The starting design is a 63-residue minibinder with two helices, and it finds no well-defined position on its target, a bacterial nucleotidyl transferase of the AbiEii/AbiGii toxin family. All structures here are modelled, so every effect on binding is a prediction rather than a measurement.

Target: MASLTLDHPESLVPEARAVLSRMGPLAWAQDFYLAGSAALALYTGHRPVSDLDLMSNANRLTSPDRRDLLGELLALDSATEVETARDGYLSVRVGGAVGVRFFYYPYPLVHPFEDFAGLAVASAADLGLMKLGAIISRGTRRDFVDLYLLCRRLPLAELLPLAEDKFGHVRDFLLQALKGLADLSEIEGEPMPRLSVPLEWGEVEAWLRAQVRELGRAHVGLGT

Starting binder: MTPEEIQQEIENAEYLKELNEFISLLPFFFPDKKEMKEYERKLRAKFLKMIEEGRKELKERLK

Co-folded model of the target and the binder:
């Protein structure tokens, strides 16, 4: 099986790629790694992404931390505006165009970083697990589509054993993940995201149902 | 019961609630009713066994 690589730089819209390229070599940016939709699309190429999510397990984003970080962001681009700030979180808009969100995210990485433009990027396995974590809390149709397209190259059965390494504090992560994958009631009316590839929701839904059955059976020793 | 044992029973009740919520979704994924009921039975037995083992382990630790 071919490993996933960051083969899709075109997935970042030009202004987002420019911001990322400028910040990547900077010393403060080394506290963070790229995750979320932008990182996932660099691996998969399935949709364009205009916003950046940056995670750290070291920078707690307290009030002083956010003040220092905002100072660095203003030095990078004087038109930077704060959208939301709270402990563990800072959201800004750079150049009036690019949303950049910073998260304190104290979960270990299960695979090494990749590199893009001098910035660390989460592995595909870490992104898959982070997407499952989001789905457990409250998934969107976009989250399920993103997971499906990632899992065409990195099977869910290979991801789930790694969950204990990342989310070992979560009691029975497999049951919670299966429940999150099975309960589609809250997203029933949501639109499909705009994609660079053809895909119908019915295909994703059929995949989800099959995954819940197969992994659920394995969980209780029923064979597939 | 000790405070640790009471906390364990609270957590066990939360597990069973989550298990029951998942089980309520099984009809949507198992078109064969016989297969669905066999899966449910094994799933419940597995979780009851895990709960019983956890109780024994905590009791040994508190000795």
């Amino acid at each position: 099986m071919a490993s996933l690589t960051l083969d899709h730089p075109e997935s970042l819209v030009p202004e987002a790629r420019a911001v990322l390229s400028r910040m990547g070599p900077l010393a403060w940016a080394q506290d963070f790694y790229l995750a979320g939709s932008a990182a996932l699309a660099l691996y998969t190429g399935h949709r364009p992404v205009s916003d950046l999510d940056l995670m750290s397990n070291a920078n707690r984003l307290t009030s002083p931390d956010r003040r220092d970080l905002l100072g660095e962001l203003l030095a990078l681009d004087s038109a930077t505006e704060v959208e939301t700030a709270r402990d563990g979180y800072l959201s800004v808009r750079v150049g009036g165009a690019v949303g950049v969100r910073f998260f304190y995210y104290p979960y270990p990485l299960v695979h090494p970083f990749e590199d893009f433009a001098g910035l660390a990027v989460a592995s595909a396995a870490d992104l898959g697990l982070m997407k499952l974590g989001a789905i457990i809390s409250r998934g969107t149709r976009r989250d399920f589509v993103d997971l499906y397209l990632l899992c065409r190259r990195l099977p869910l059965a290979e991801l789930l054993p790694l969950a204990e390494d990342k989310f070992g504090h979560v009691r029975d992560f497999l049951l919670q993940a299966l429940k999150g994958l099975a309960d589609l009631s809250e997203i029933e009316g949501e639109p499909m995201p705009r994609l660079s590839v053809p895909l119908e929701w019915g295909e994703v839904e059929a995949w989800l149902r099959a995954q819940v059955r197969e992994l659920g059976r394995a969980h209780v020793g029923l064979g597939t | 019961m000790t405070p640790e044992e009471i906390q364990q029973e609270i957590e066990n009740a939360e597990y069973l609630k989550e298990l029951n919520e998942f089980i309520s979704l099984l009809p949507f994924f198992f078109p064969d009713k016989k297969e669905m009921k066999e899966y449910e039975r094994k799933l419940r037995a597995k979780f009851l066994k895990m709960i019983e083992e956890g109780r024994k382990e905590l009791k040994e630790r508190l000795k």

Residues cited with numbers above 63 belong to the target, and the rest to the binder. Each variant is made from and compared with the reference, the best design so far.

Problem: Is F29Q, in helix 1, a help, a hindrance, or neither for binding?

Solution: A predicted hindrance, so the start remains the reference. Neither design settles into place, and contacts cannot explain the result. Polar glutamine may be a poor substitute for a hydrophobic side chain here.

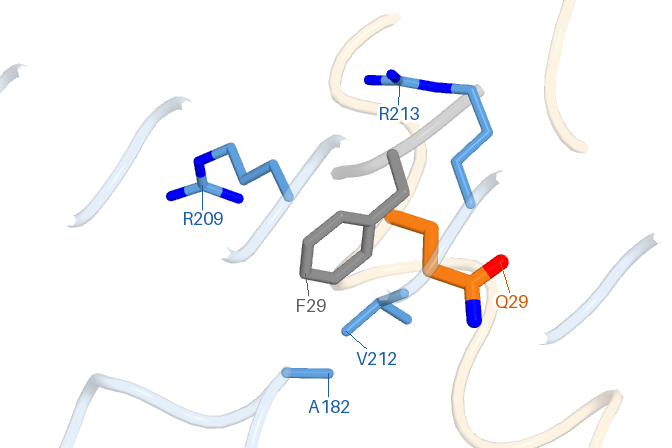
F29Q, with the old side chain gray, the new one orange, and target residues A182, R209, V212 and R213 blue. Only one of the repeated predictions is pictured each time, with dashes for its possible hydrogen bonds; a bond that most other predictions lack is treated as absent in the text.

Problem: What verdict would you give F47K, in helix 2?

Solution: Very favourable; predicted binding rises sharply, and this becomes the reference. The binder now takes a defined position, with K47 forming a salt bridge to target D172 and a hydrogen bond to H219. Phenylalanine's ring can supply neither, so the charged amine probably helps anchor the helix.

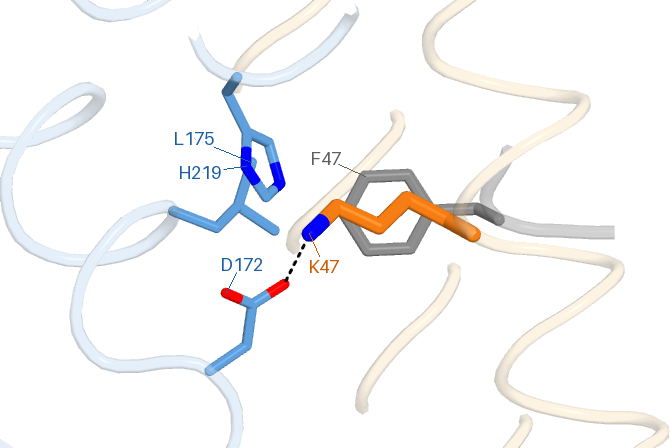
F47K beside target D172, L175 and H219.

Problem: Suppose someone swaps in E18I and F29I, both in helix 1. Would that be an upgrade?

Solution: Yes, a predicted upgrade, and both mutations carry forward. Position 18 trades a salt bridge with target K179 for packing against L175 and Q176. Like F29, I29 rests on A182 and V212, but it meets R213 in place of R209 and adds a backbone hydrogen bond there. A better nonpolar fit is plausible, though neither mutation can be credited alone.

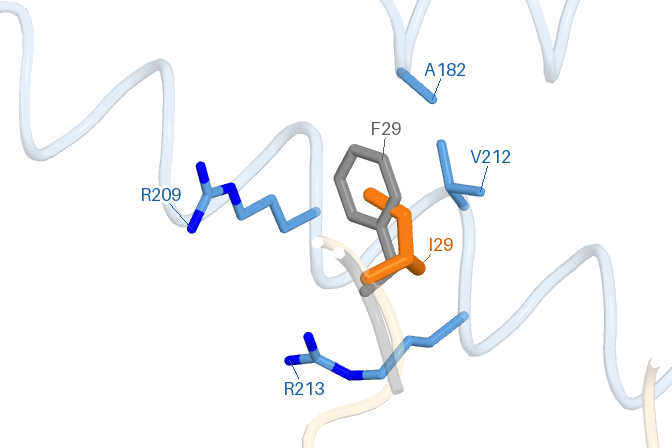
F29I among target A182, R209, V212 and R213.

Problem: Does E35N, in helix 2, help binding, hinder it, or neither?

Solution: Neither, really, in the prediction, and the reference stands. E35 forms a salt bridge with target R217, which the shorter, neutral asparagine only grazes. That charge pair seems to add little.

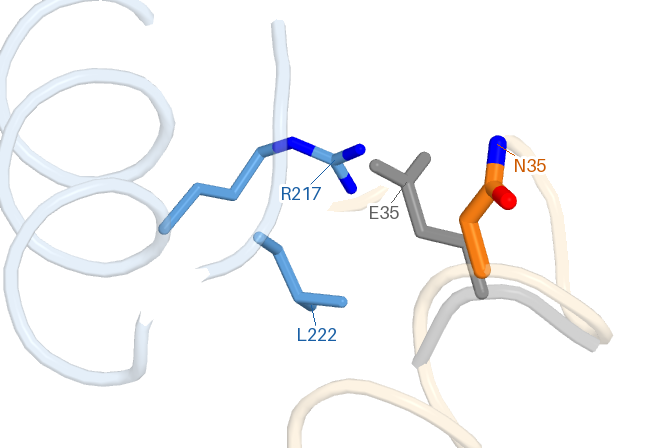
E35N near target R217 and L222.

Problem: What is your verdict on Y39F with L43A, both in helix 2?

Solution: Very unfavourable; computed binding falls steeply, and the pair is dropped. F39 keeps the tyrosine's contacts with target G216, V220 and L222, but A43 hardly reaches V220, where leucine sits snugly. Binder Y15 also loses L175. The small alanine may leave a gap in the hydrophobic interface.

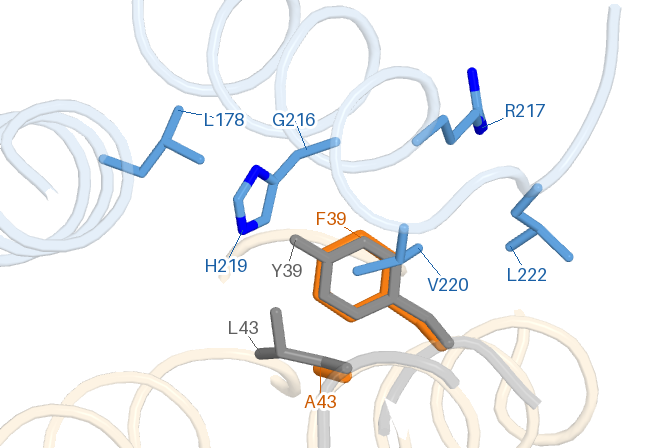
Y39F and L43A with target residues including G216, V220 and L222.

Problem: Suppose K42D goes into helix 2. Is that an upgrade?

Solution: No, a predicted downgrade, so K42 stays. Lysine lies against target V220 and L222 and hydrogen-bonds to the backbone of G221. Aspartate keeps L222 and bonds to the backbone of G223 and T224, but loses V220. The new bonds apparently cannot replace lysine's long hydrocarbon stem.

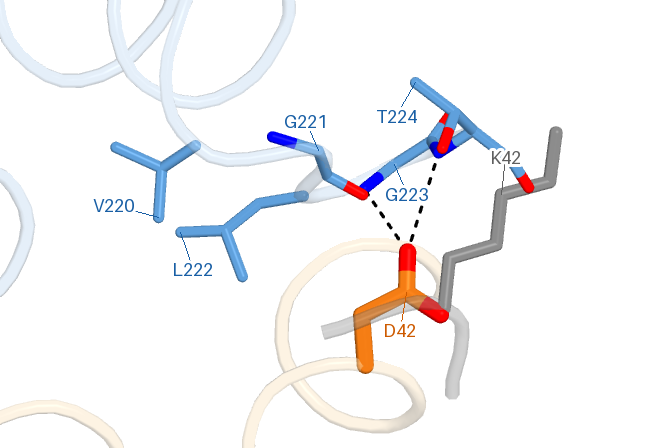
K42D alongside target residues V220 through T224.

Problem: Are E11I and Y15K together, in helix 1, a help, a hindrance, or neither?

Solution: A large predicted hindrance, and neither is kept. In the reference, E11 has a backbone hydrogen bond with target R171, while Y15 lies across R171, D172 and L175 and hydrogen-bonds to D172. Neither replacement holds a lasting contact, and the binder sits differently. Losing tyrosine's ring and hydroxyl is a likely cause, but the two effects are not separated.

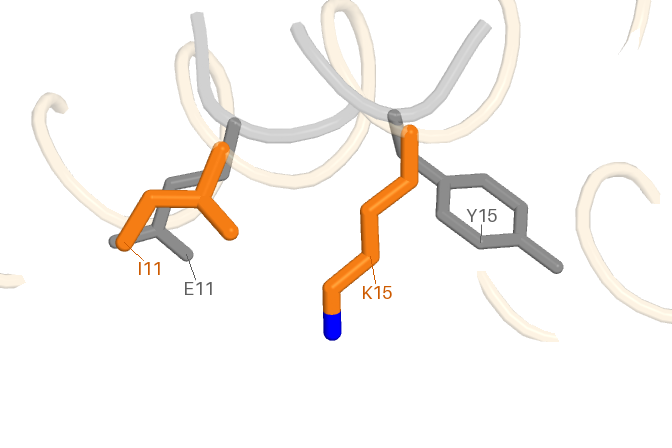
E11I and Y15K, with the old binder overlaid on the new pose and no target residue near enough to draw.

Problem: What verdict would you give K46N, in helix 2?

Solution: Neutral; modelled binding is about flat, and K46 stays. Lysine touches target H219 and V220 and hydrogen-bonds to the H219 backbone, whereas asparagine just brushes H219. These contacts appear dispensable.

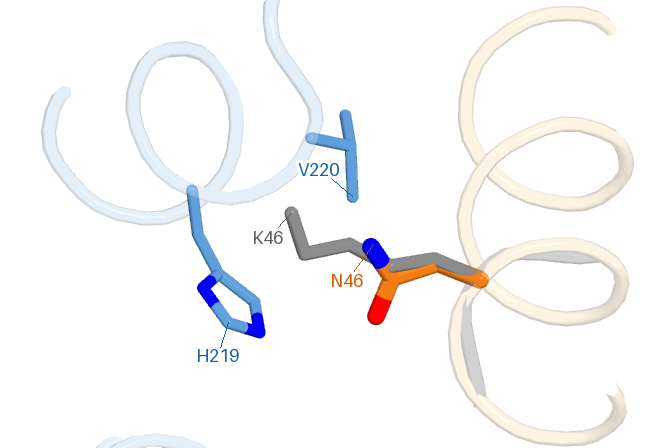
K46N next to target H219 and V220.

Problem: Suppose someone swaps in Y39F alone. Would that be an upgrade?

Solution: Yes, a predicted upgrade, and it joins the reference. Both rings cover target G216, V220 and L222, so the contacts do not explain the gain. Perhaps this nonpolar patch prefers a ring without a hydroxyl, which is costly to pull away from water. The earlier Y39F and L43A variant differs from this one only at position 43, which ties its large decline to L43A.

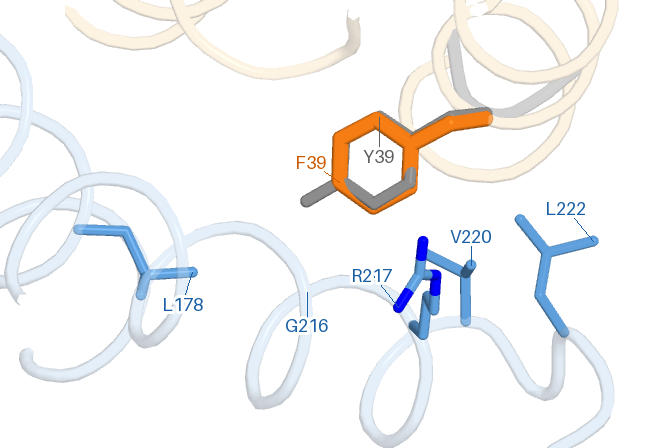
Y39F with target L178, G216, R217, V220 and L222.

Problem: Do E38L and K42V, in helix 2, help, hinder, or do neither?

Solution: They greatly hinder predicted binding and are discarded. L38 leans on target L222, which E38 only skims, but V42 holds just V220 where lysine spans V220 and L222. On the other helix, E11 and N12 lose their hydrogen bonds to target R171. Short, branched valine may offer too little reach, though E38L could share the blame.

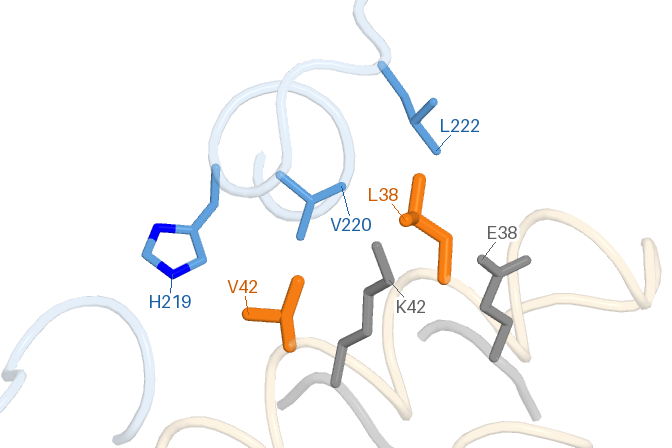
E38L and K42V near target H219, V220 and L222, with the old binder overlaid on the new pose.

Problem: What is your verdict on L19V, in helix 1?

Solution: Neutral; expected binding hardly moves, and the reference keeps L19. Both side chains meet target L175, and in the variant, binder L43 and K47 reach it too. A smaller hydrophobic residue seems sufficient here.

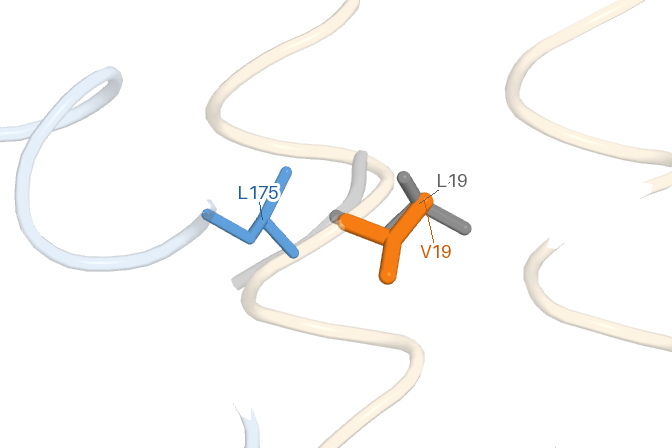
L19V beside target L175.

Problem: Suppose helix 1 receives L19R and E21M. Is that an upgrade?

Solution: No, a severe predicted downgrade, and the reference is unchanged. R19 loses leucine's hold on target L175. M21 touches L175, Q176 and K179 but cannot make glutamate's salt bridge with K179. The binder shifts, and its E11, N12 and Y15 let go of R171. A charge facing a hydrophobic surface, the missing salt bridge, or both may be responsible.

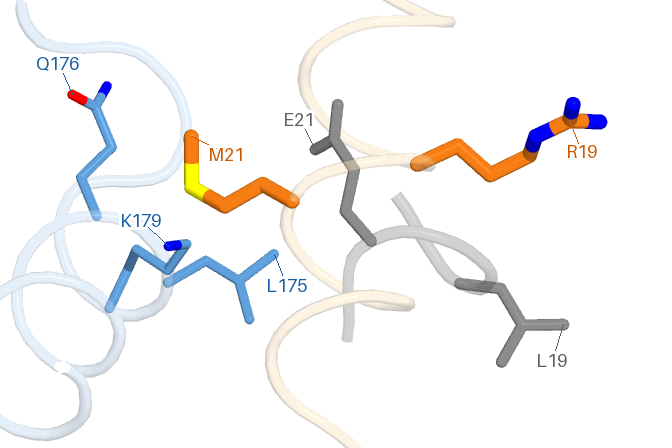
L19R and E21M near target L175, Q176 and K179, with the old binder overlaid on the new pose.

Problem: Is I29D in helix 1, with K42W in helix 2, a help, a hindrance, or neither?

Solution: A major predicted hindrance, and both are set aside. The binder no longer has a reliable placement. In the reference, I29 nestles among target A182, R209, V212 and R213, and K42 covers V220 and L222. Aspartate might seem to suit two arginines, but this site probably rewards nonpolar contact, as F29Q also suggests. Bulky tryptophan may contribute too.

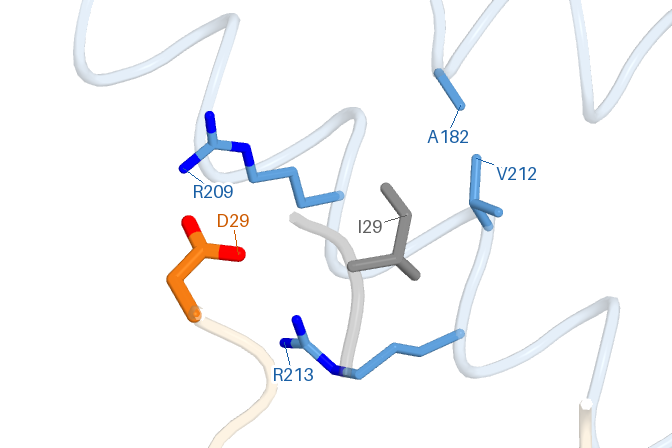
I29D, overlaid on the earlier pose, with target A182, R209, V212 and R213.

Problem: What verdict would you give L25P, in helix 1?

Solution: Very unfavourable; predicted binding drops sharply, and L25 stays. Leucine rests against target A182 and D183, while the proline variant finds no settled position. Proline lacks the backbone NH needed for helical hydrogen bonding, so it probably distorts the helix as well as removing those contacts.

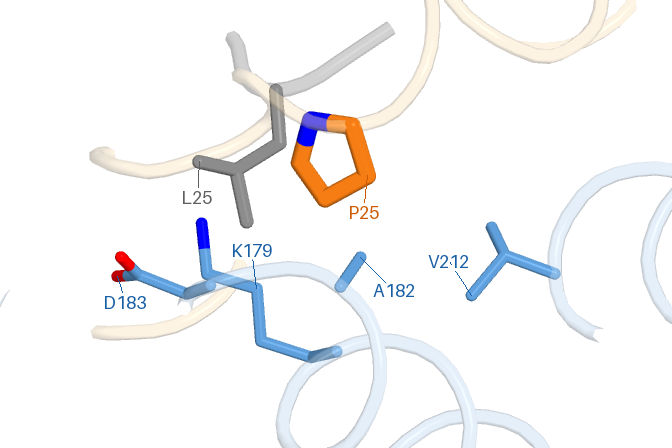
L25P with target K179, A182, D183 and V212.

Problem: Suppose someone swaps in I29V in helix 1 and E35L in helix 2. Would that be an upgrade?

Solution: No, a large computed downgrade, and neither carries forward. V29 keeps target V212 and the backbone hydrogen bond to R213, but no longer presses against A182, R209 or R213. L35 gives up the R217 salt bridge, and binder K46 replaces K47 as the partner of D172. Since E35N loses the R217 bridge harmlessly, the smaller valine is the likelier cause, though it is not tested alone.

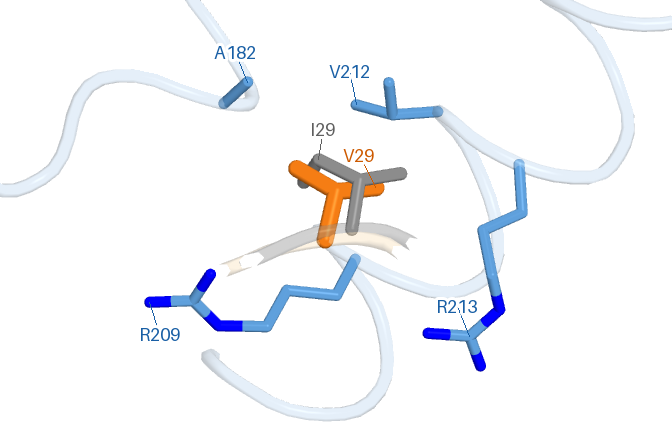
I29V among target A182, R209, V212 and R213.

Problem: Are K42L and L43M, in helix 2, a help, a hindrance, or neither?

Solution: Neither, really; predicted binding is similar, and the reference stands. L42 spans target V220 and L222 as lysine does, while M43 keeps V220 and adds H219. This suggests that nonpolar reach matters more than charge at position 42, and that position 43 accepts another large hydrophobic residue.

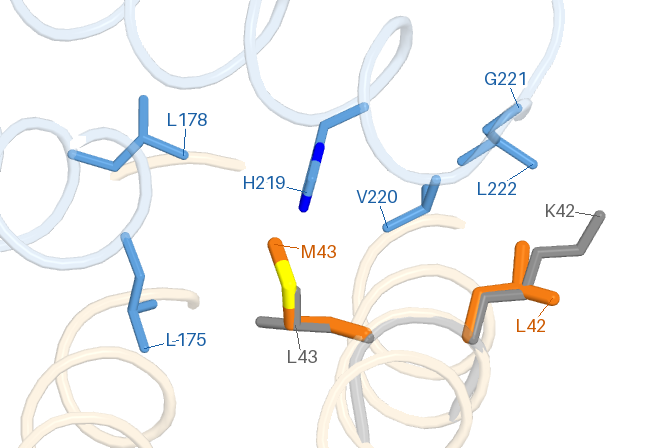
K42L and L43M with target residues including H219, V220 and L222.

The best design carries E18I, F29I, Y39F and F47K. It has a well-defined modelled interface and is predicted to bind far better than the start.

Final binder: MTPEEIQQEIENAEYLKILNEFISLLPFIFPDKKEMKEFERKLRAKKLKMIEEGRKELKERLK

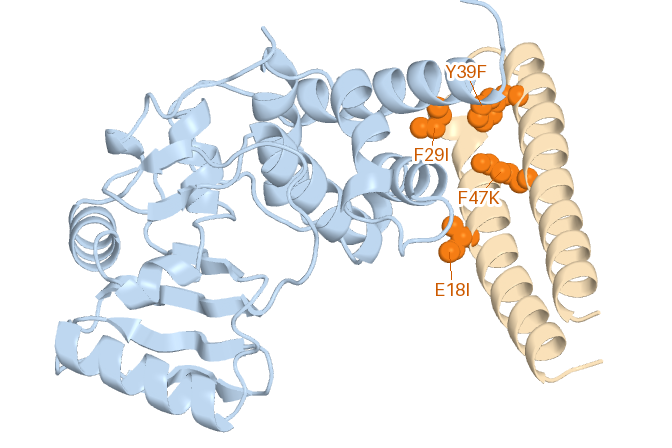
The whole final complex, with the target pale blue, the binder pale orange, and side chains that differ from the start as orange spheres.

For this target, the predictions favour a hydrophobic face held in place by a few polar contacts. The clearest gain comes from lysine at binder position 47, pairing with target D172 and H219. Helix 2 also does best with phenylalanine at 39, a large hydrophobic residue at 43 against target V220, and a side chain at 42 that reaches both V220 and L222.

On helix 1, the favoured design places isoleucine at 29 among target A182, R209, V212 and R213, with nonpolar I18, L19, F22 and L25 along the target stretch from L175 to D183. Binder Y15 covers target R171, D172 and L175, and binder E21 pairs with K179. Positions 15, 18 and 21 are changed only in double mutants, and F22 never is, so their individual worth is less certain. Positions 35 and 46 tolerate asparagine, and 19 tolerates valine.

The predictions argue against proline at 25, a polar residue at 29, aspartate at 42 and alanine at 43. More tentatively, they disfavour valine at 29 or 42 and positive charges at 15 or 19.